Designing a minibinder against a TfuA-related thioamidation protein

A lone histidine stands out at this site, projecting from a target helix toward two helices of the binder. The target is the TfuA-related McrA-glycine thioamidation protein from Methanomicrobiales, possibly just one domain of it, and the binder was a helical protein of 91 residues. All structures and binding effects described here were computed, and none was measured.

Target sequence: MTHEIVVFLGPSCDHAAAREILDADYRPPAKRGDIARAAEGGARIIGLIDGVFFQDCAVAHREILAALRAGVRVVGASSMGALRAAELDGLGMEGVGEIYRAYREGRFVADDEVALLFDPETFVPLSEPLVNIRATIQRALECNVIGADAVGALLEAARGLYFPDRTYDAVAEAAEGKVDPADLARFAAFAGEHAVDRKREDALMALWYIRDLAESMP

Starting binder: GLSREELEDMIDIVHENAQRALEALGEAYEEARENGTPPSFLEPLSEALRRIEELLPEELREVFEESRRRGGRYFPFTPLIRKLVELIREA

Predicted complex (target, then binder):
Amino acid sequence: MTHEIVVFLGPSCDHAAAREILDADYRPPAKRGDIARAAEGGARIIGLIDGVFFQDCAVAHREILAALRAGVRVVGASSMGALRAAELDGLGMEGVGEIYRAYREGRFVADDEVALLFDPETFVPLSEPLVNIRATIQRALECNVIGADAVGALLEAARGLYFPDRTYDAVAEAAEGKVDPADLARFAAFAGEHAVDRKREDALMALWYIRDLAESMP
Amino acid sequence: GLSREELEDMIDIVHENAQRALEALGEAYEEARENGTPPSFLEPLSEALRRIEELLPEELREVFEESRRRGGRYFPFTPLIRKLVELIREA
């Protein structure tokens, strides 16, 4: 474990699982100023995965740019990190994963793709980010659990919910009368057993990337 | 054109207004829950949109309008910031 690699991580992946992949200093979701403090503390690689989105607490672009100018490698994925990497990769921030690529390529535009409610002490998710709901709907379509005509209606139901209220139960409830009842019942069962966690998948990819990056540095 | 420092200042302004919009949406949600009504999000976004529109250089208006259309009630800041970064690279 080394202060040279600092990773900000919470609801996207538990710290115990993360340590199986990468020996690093794991800190809670990043707040404004945390990137600057990690860089000043001697970090050579900063993994920005999770961050706090609310009121004056969100990681500022300037602190990332300052870290990059100081020669720190800043790698983003999954959640706030994907947003910041998609915003700043033209100035040297590195992005990893499907969520980062979706933002970079303009397939995602709004922050609610990654925003979720989580317990501030345990980081346990209390809602589903829209990106996970999208991926679960797509998987259900690919597995013939739902028909193509259900996809748009389920997505609109999810988008219609305020992001902290997004749960698979709430999505199914909001889609009543707009989706074939049989498809809706199959989707609800599928989500209960086979929900896709795109944010976790991307977080893990970022940890592998950072491990390889650290091994390649002098 | 605008200097790198001016463009970075604009990124800060967009970020600050995104934070205000998110706070305002949360307040609208809490008020609606207390009243037992569906939330209204039109008013929480209006101030952030106005502030950003006042400060946008003309070349960013197309990006802003397209992002706004696609983002709905969740203000679509990433495409706007990406365009500002493109301008920084060109400056």

In the starting model, binder helices 1 and 4 both lay against that histidine, target H61. Helix 1 also ran past target R62, F53, F54 and Y162, while helix 4 covered target E87 through L91. Binder helix 3 and the following loop reached target V109 and F163. Each mutant was compared with the template, meaning the best design up to that point. Substitutions always refer to the binder.

1. E8->K/D9->N altered two neighboring acids on helix 1. Both had formed salt bridges with target R62, and E8 had also paired with target R69 and rested against L65. The combination was predicted to be strongly deleterious, and the starting design remained the template. K8 and N9 only grazed R62, and far away, binder Y74 and P76 lost their packing against target F163 and V109. Removing two negative charges and adding a positive one beside two arginines probably made the region repulsive, although the damage could not be divided between the substitutions.

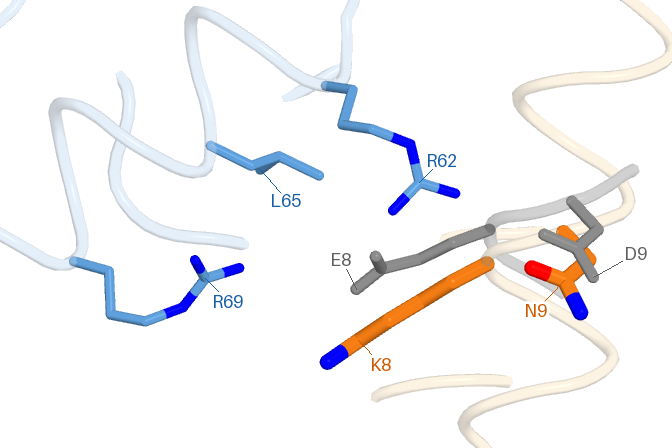
E8->K/D9->N near target R62, L65 and R69, with old side chains in gray, new ones in orange and target residues in blue. Only one of the repeated predictions is pictured each time, with dashes for its possible hydrogen bonds; the text goes by what most predictions agree on, which may be fewer bonds.

2. I81->P replaced a helix 4 isoleucine that had nestled against target H61 and E87. The prediction was severely deleterious, so the mutant was dropped. No reliable bound arrangement emerged. Proline lacks a backbone amide hydrogen and tends to bend a helix, so it may have distorted helix 4 as well as removing a central hydrophobic contact.

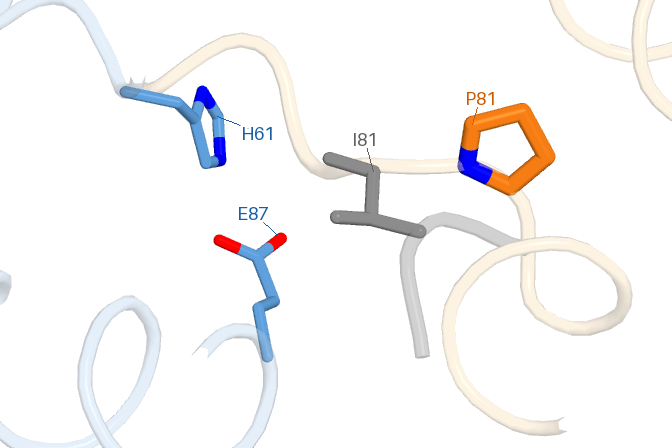
I81->P beside target H61 and E87.

3. E8->L/P76->G exchanged the glutamate that had contacted target R62, L65 and R69, along with a loop proline that had leaned on target V109. This pair was predicted to be beneficial and became the template. Neither new residue made much contact: L8 brushed R62 and L65, and G76 brushed V109 and A110. Further along helix 1, binder H15 and Q19 gained hydrogen bonds to the backbone of target A58, with Q19 giving up one to the backbone of F53. A more flexible loop or a small shift of helix 1 may have improved the fit, but neither substitution could be credited alone. The salt bridges of E8 were evidently dispensable in this setting.

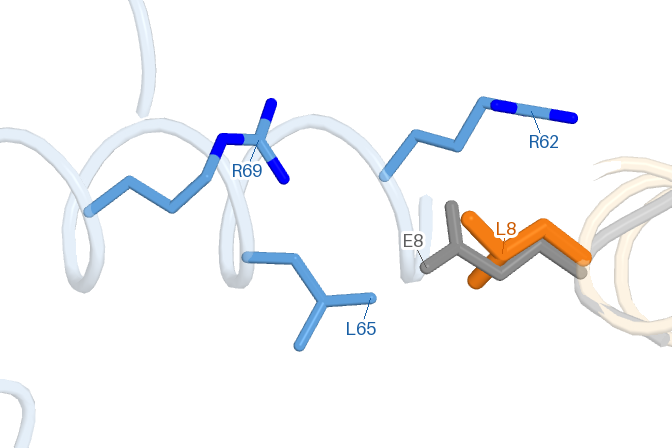
E8->L, one substitution of the pair, with target R62, L65 and R69.

4. G71->A added a methyl group on helix 3, where glycine had made only glancing contact with target V109 and A110. It was predicted to be neutral and was not kept. A71 settled against A110, and binder F75 gained a backbone-to-backbone hydrogen bond with target D111. There was apparently room for alanine, which also suits a helix, but the added contacts brought no clear advantage.

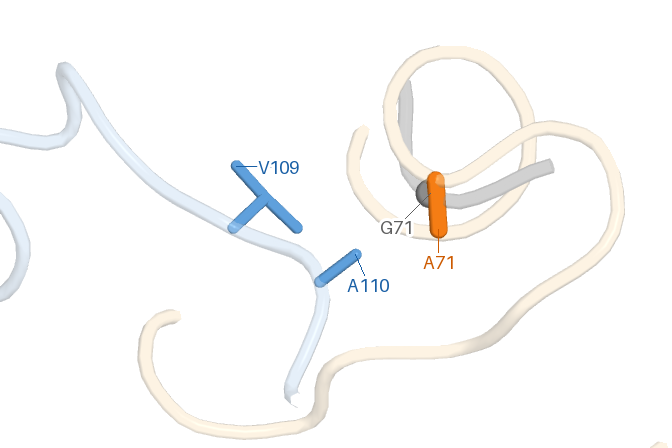
G71->A next to target V109 and A110.

5. D12->Y put an aromatic ring in place of a helix 1 aspartate that had lain against target R62 and formed a salt bridge with it. The predicted effect was deleterious, and the template stayed unchanged. Y12 made contact with target H61 and R62, but the salt bridge was gone. Binder E5 also lost its salt bridge to R62, and H15 lost both its packing and its hydrogen bond with target A58. The ring probably disturbed this stretch of helix while failing to replace the charge pairing.

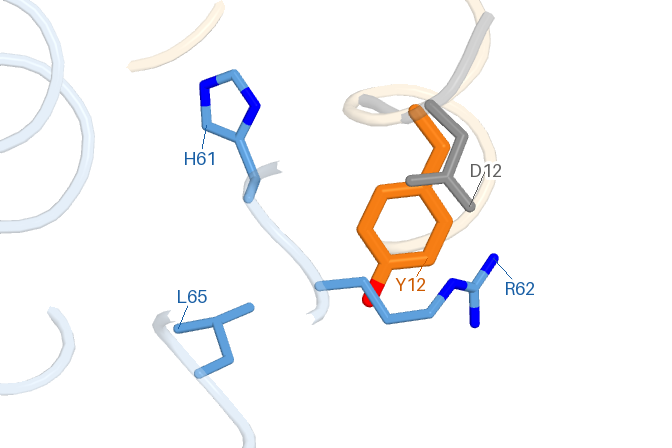
D12->Y among target H61, R62 and L65.

6. Y29->N/G76->A shortened a helix 1 tyrosine that had rested on target Y162 and hydrogen-bonded to D165, and enlarged the loop glycine that skimmed target V109 and A110. Together they were predicted to be neutral, and neither was carried forward. N29 still reached Y162 but lost the bond to D165, while A76 sat against V109. Binder F41 picked up contact with Y162, and binder E16 paired with target R32 while coming close to the like-charged D56. Gains and losses may have canceled, or the bond to D165 may have mattered little.

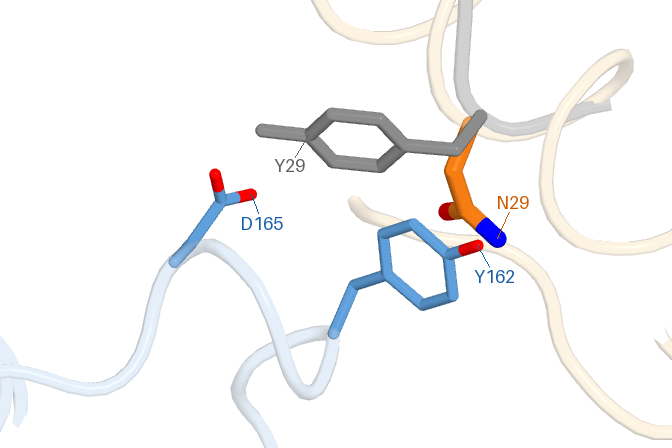
Y29->N, one of the two substitutions, facing target Y162 and D165.

7. P79->K replaced a proline early in helix 4 that had lain against target V109. This mutant came out neutral in the prediction and was set aside. K79 found no stable partner. Binder H15 and T78 lost their hydrogen bonds to target A58 and E87, and binder L22 lost contact with target F53. The contacts did not explain why these losses cost so little.

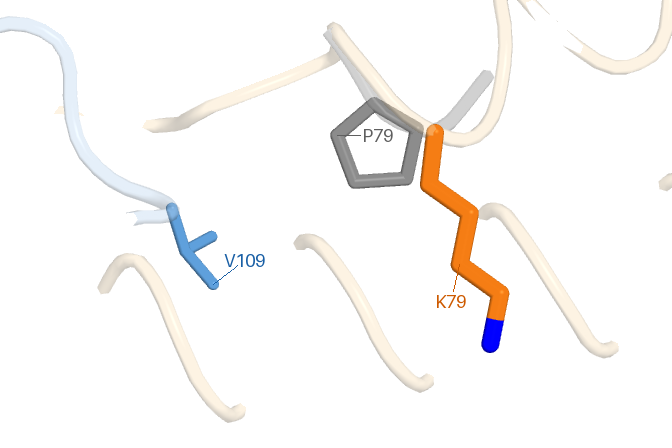
P79->K near target V109.

8. G26->M introduced a long hydrophobic side chain on helix 1, where glycine had scarcely reached target Y162. The substitution was predicted to be neutral, leaving the template as it was. M26 spread across target F54, Y162 and F163. Methionine generally fits well among aromatic rings, but the cost of fixing its flexible chain in place may have offset the extra packing.

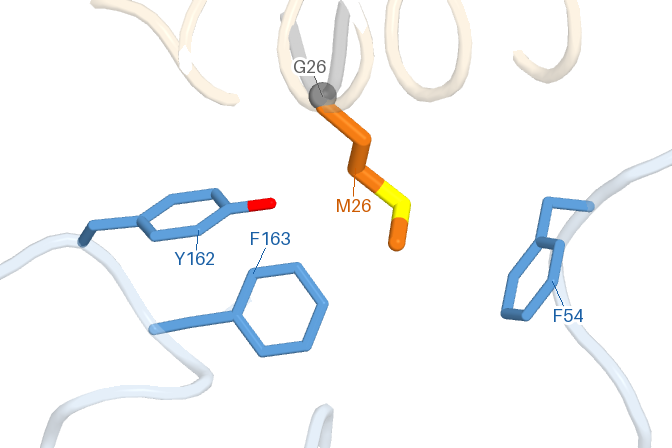
G26->M with target F54, Y162 and F163.

9. R70->K swapped one basic residue for another on helix 3. The arginine had hydrogen-bonded to the backbone of target G106 and stretched along V109. A neutral effect was predicted, and arginine was retained. K70 kept the V109 contact without the hydrogen bond, which suggested that the bond contributed little and that either long side chain could cover the valine.

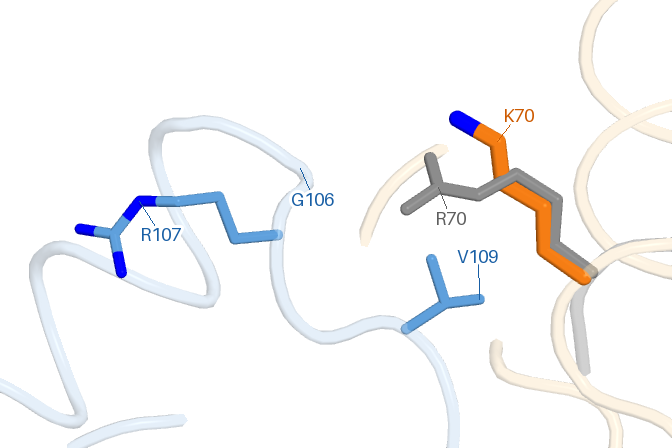
R70->K alongside target G106, R107 and V109.

10. Y29->F/V85->Y removed the hydroxyl from the tyrosine that contacted target Y162 and D165, and enlarged a helix 4 valine seated against target G90 and L91. The pair was predicted to be highly deleterious and was discarded. F29 stayed on Y162 without bonding to D165, while Y85 reached target H61, L65, L88 and L91. Despite a few added contacts elsewhere, binder E5 lost its salt bridge to target R62, and H15 came away from A58. Since mutant 6 had tolerated losing the D165 bond, crowding by Y85 was the likelier cause, though it was not tested alone.

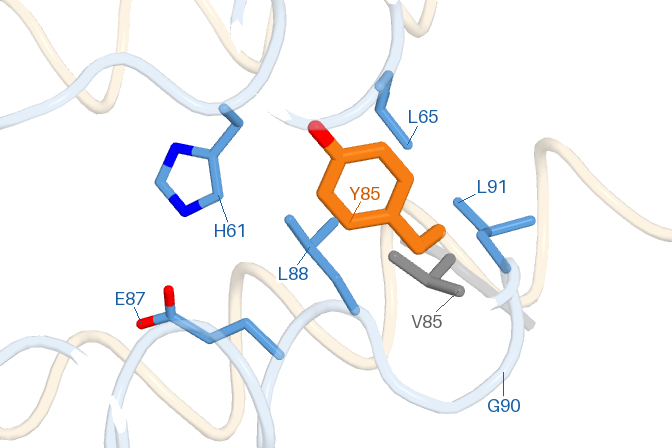
V85->Y, one substitution of the pair, surrounded by target H61, L65, E87, L88, G90 and L91.

11. L8->M/G71->A changed two residues with only faint contacts, L8 with target R62 and L65, and G71 with target V109 and A110. The predicted outcome was neutral, so the template was kept. M8 lay more fully against R62 and L65. A71 again met A110, accompanied by the backbone bond between binder F75 and target D111. Binder Y74 gained contact with target Y162, and binder E23 lost a hydrogen bond to the backbone of target Q55. As G71->A had been neutral alone, methionine and leucine appeared roughly interchangeable at position 8.

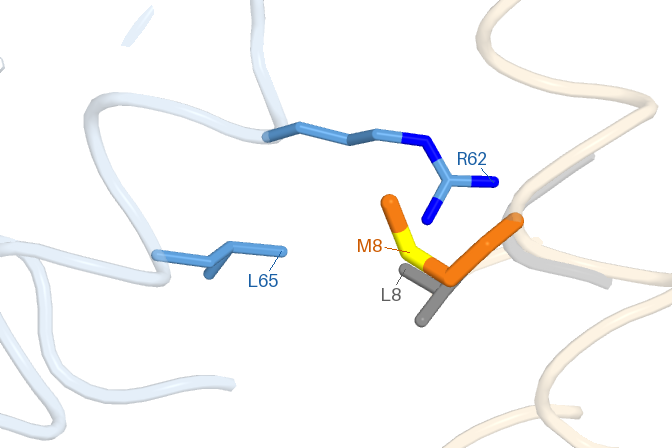
L8->M, one of the two substitutions, beside target R62 and L65.

12. Y29->R/Y74->I replaced two tyrosines. Y29 had contacted target Y162 and D165, while Y74, in the loop, had lain against target D112 and F163 and hydrogen-bonded to the F163 backbone. This mutant was predicted to be strongly deleterious and was not adopted. R29 kept the Y162 contact and formed a salt bridge with D165. I74 still touched D112 and F163 but could not make the hydrogen bond. Binder H15 and Q19 also lost hydrogen bonds, to target R32 and A58 respectively. Because R29 looked well matched to its surroundings, losing the ring and hydroxyl of Y74 seemed the more plausible cause, although the pairing left this uncertain.

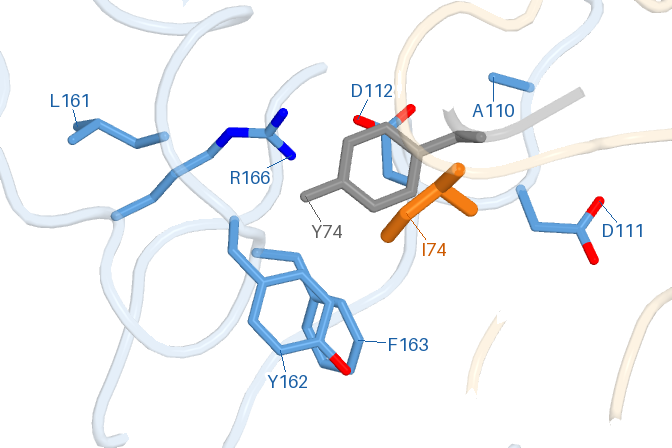
Y74->I, one substitution of the pair, amid target D112, Y162, F163 and their neighbors.

13. L22->M/G76->K changed a helix 1 leucine that had rested on target F53 and F54, plus the loop glycine lightly touching target V109 and A110. The prediction for this pair was deleterious, and the template stood. M22 held only F54, and K76 just grazed V109. Binder F41 gained contact with target Y162, while binder R70 lost its bond to target G106. That bond and the F53 contact had each been lost in a neutral mutant, so neither loss alone explained the result. Methionine may have fitted less snugly, or lysine may have hindered the loop.

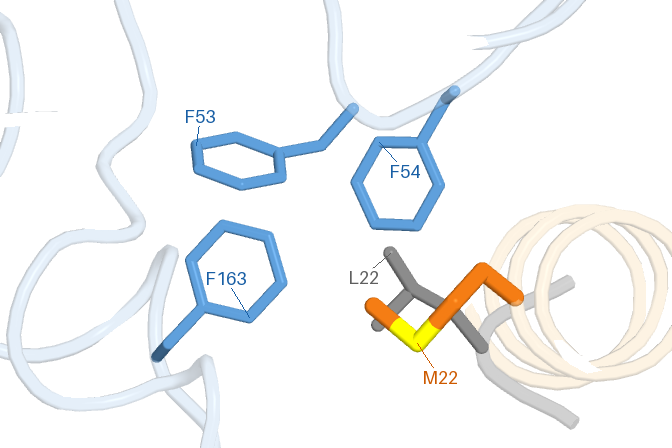
L22->M, one of the two substitutions, against target F53, F54 and F163.

14. A18->R placed a long, positively charged side chain on helix 1, where alanine had made no consistent contact with the target. It was predicted to be beneficial, and this mutant became the template. R18 formed salt bridges with target E87 and D111. It also came near the positively charged target R84, to which binder H15 lost a hydrogen bond. Reaching two carboxylates from a previously unused position probably outweighed both drawbacks.

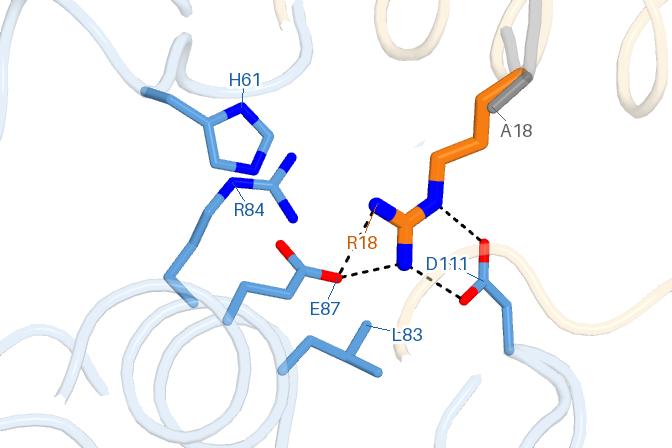
A18->R with target H61, L83, R84, E87 and D111.

15. Y29->H put a smaller polar ring in place of the tyrosine that had lain against target Y162 and D165 and hydrogen-bonded to D165. The change was predicted to be neutral, and tyrosine was kept. H29 preserved both the Y162 contact and the hydrogen bond, so it apparently did much the same job.

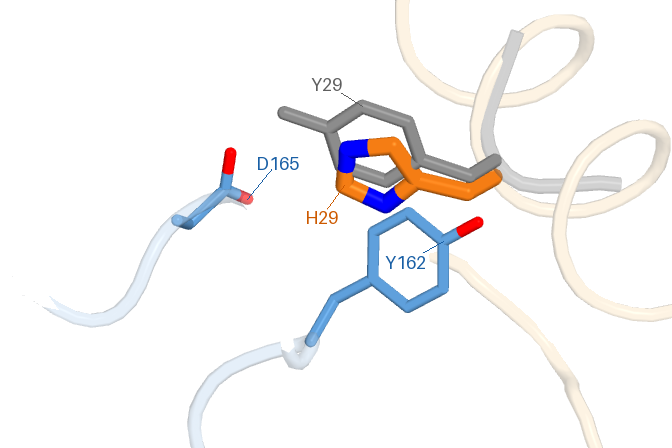
Y29->H facing target Y162 and D165.

The best design overall was mutant 14, which carried E8->L/A18->R/P76->G. It was predicted to bind better than the starting design, and its interface was modelled with confidence.

Final binder: GLSREELLDMIDIVHENRQRALEALGEAYEEARENGTPPSFLEPLSEALRRIEELLPEELREVFEESRRRGGRYFGFTPLIRKLVELIREA

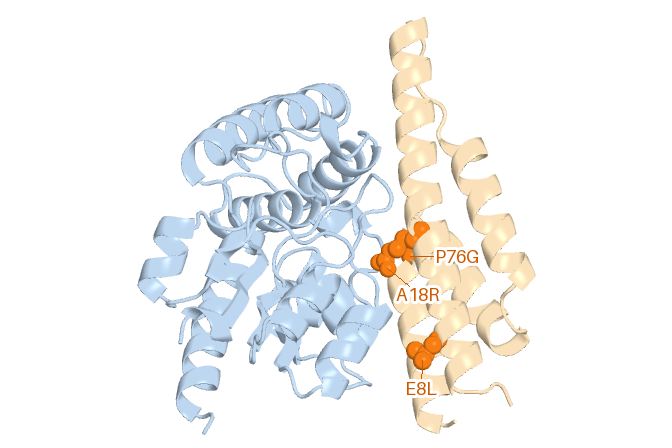
The whole final complex, with the target in pale blue, the binder in pale orange and side chains that differ from the start as orange spheres.

Taken together, the predictions favored charge matching along binder helix 1: arginine at 18 to reach target E87 and D111, and acids at 5, 9 and 12 around target R62, with the most direct evidence for D12. Position 8 could be leucine or methionine. Binder H15 and Q19 supplied hydrogen bonds to the backbone around target A58. On helix 4, the favored design kept I81 against target H61 and E87 and a compact V85 against G90 and L91. It also kept L22 on the target's phenylalanine pair, Y74 bonded to the F163 backbone and a small residue at 76, although the evidence for 22, 74, 76 and 85 came only from double mutants. Positions 26, 29, 70, 71 and 79 accepted alternatives, but extra packing at 26 or 71 gave no predicted gain. The predictions argued against proline at 81 and tyrosine at 12 and, less certainly, against a bulky ring at 85, losing the tyrosine at 74, or making the patch that faces target R62 positive.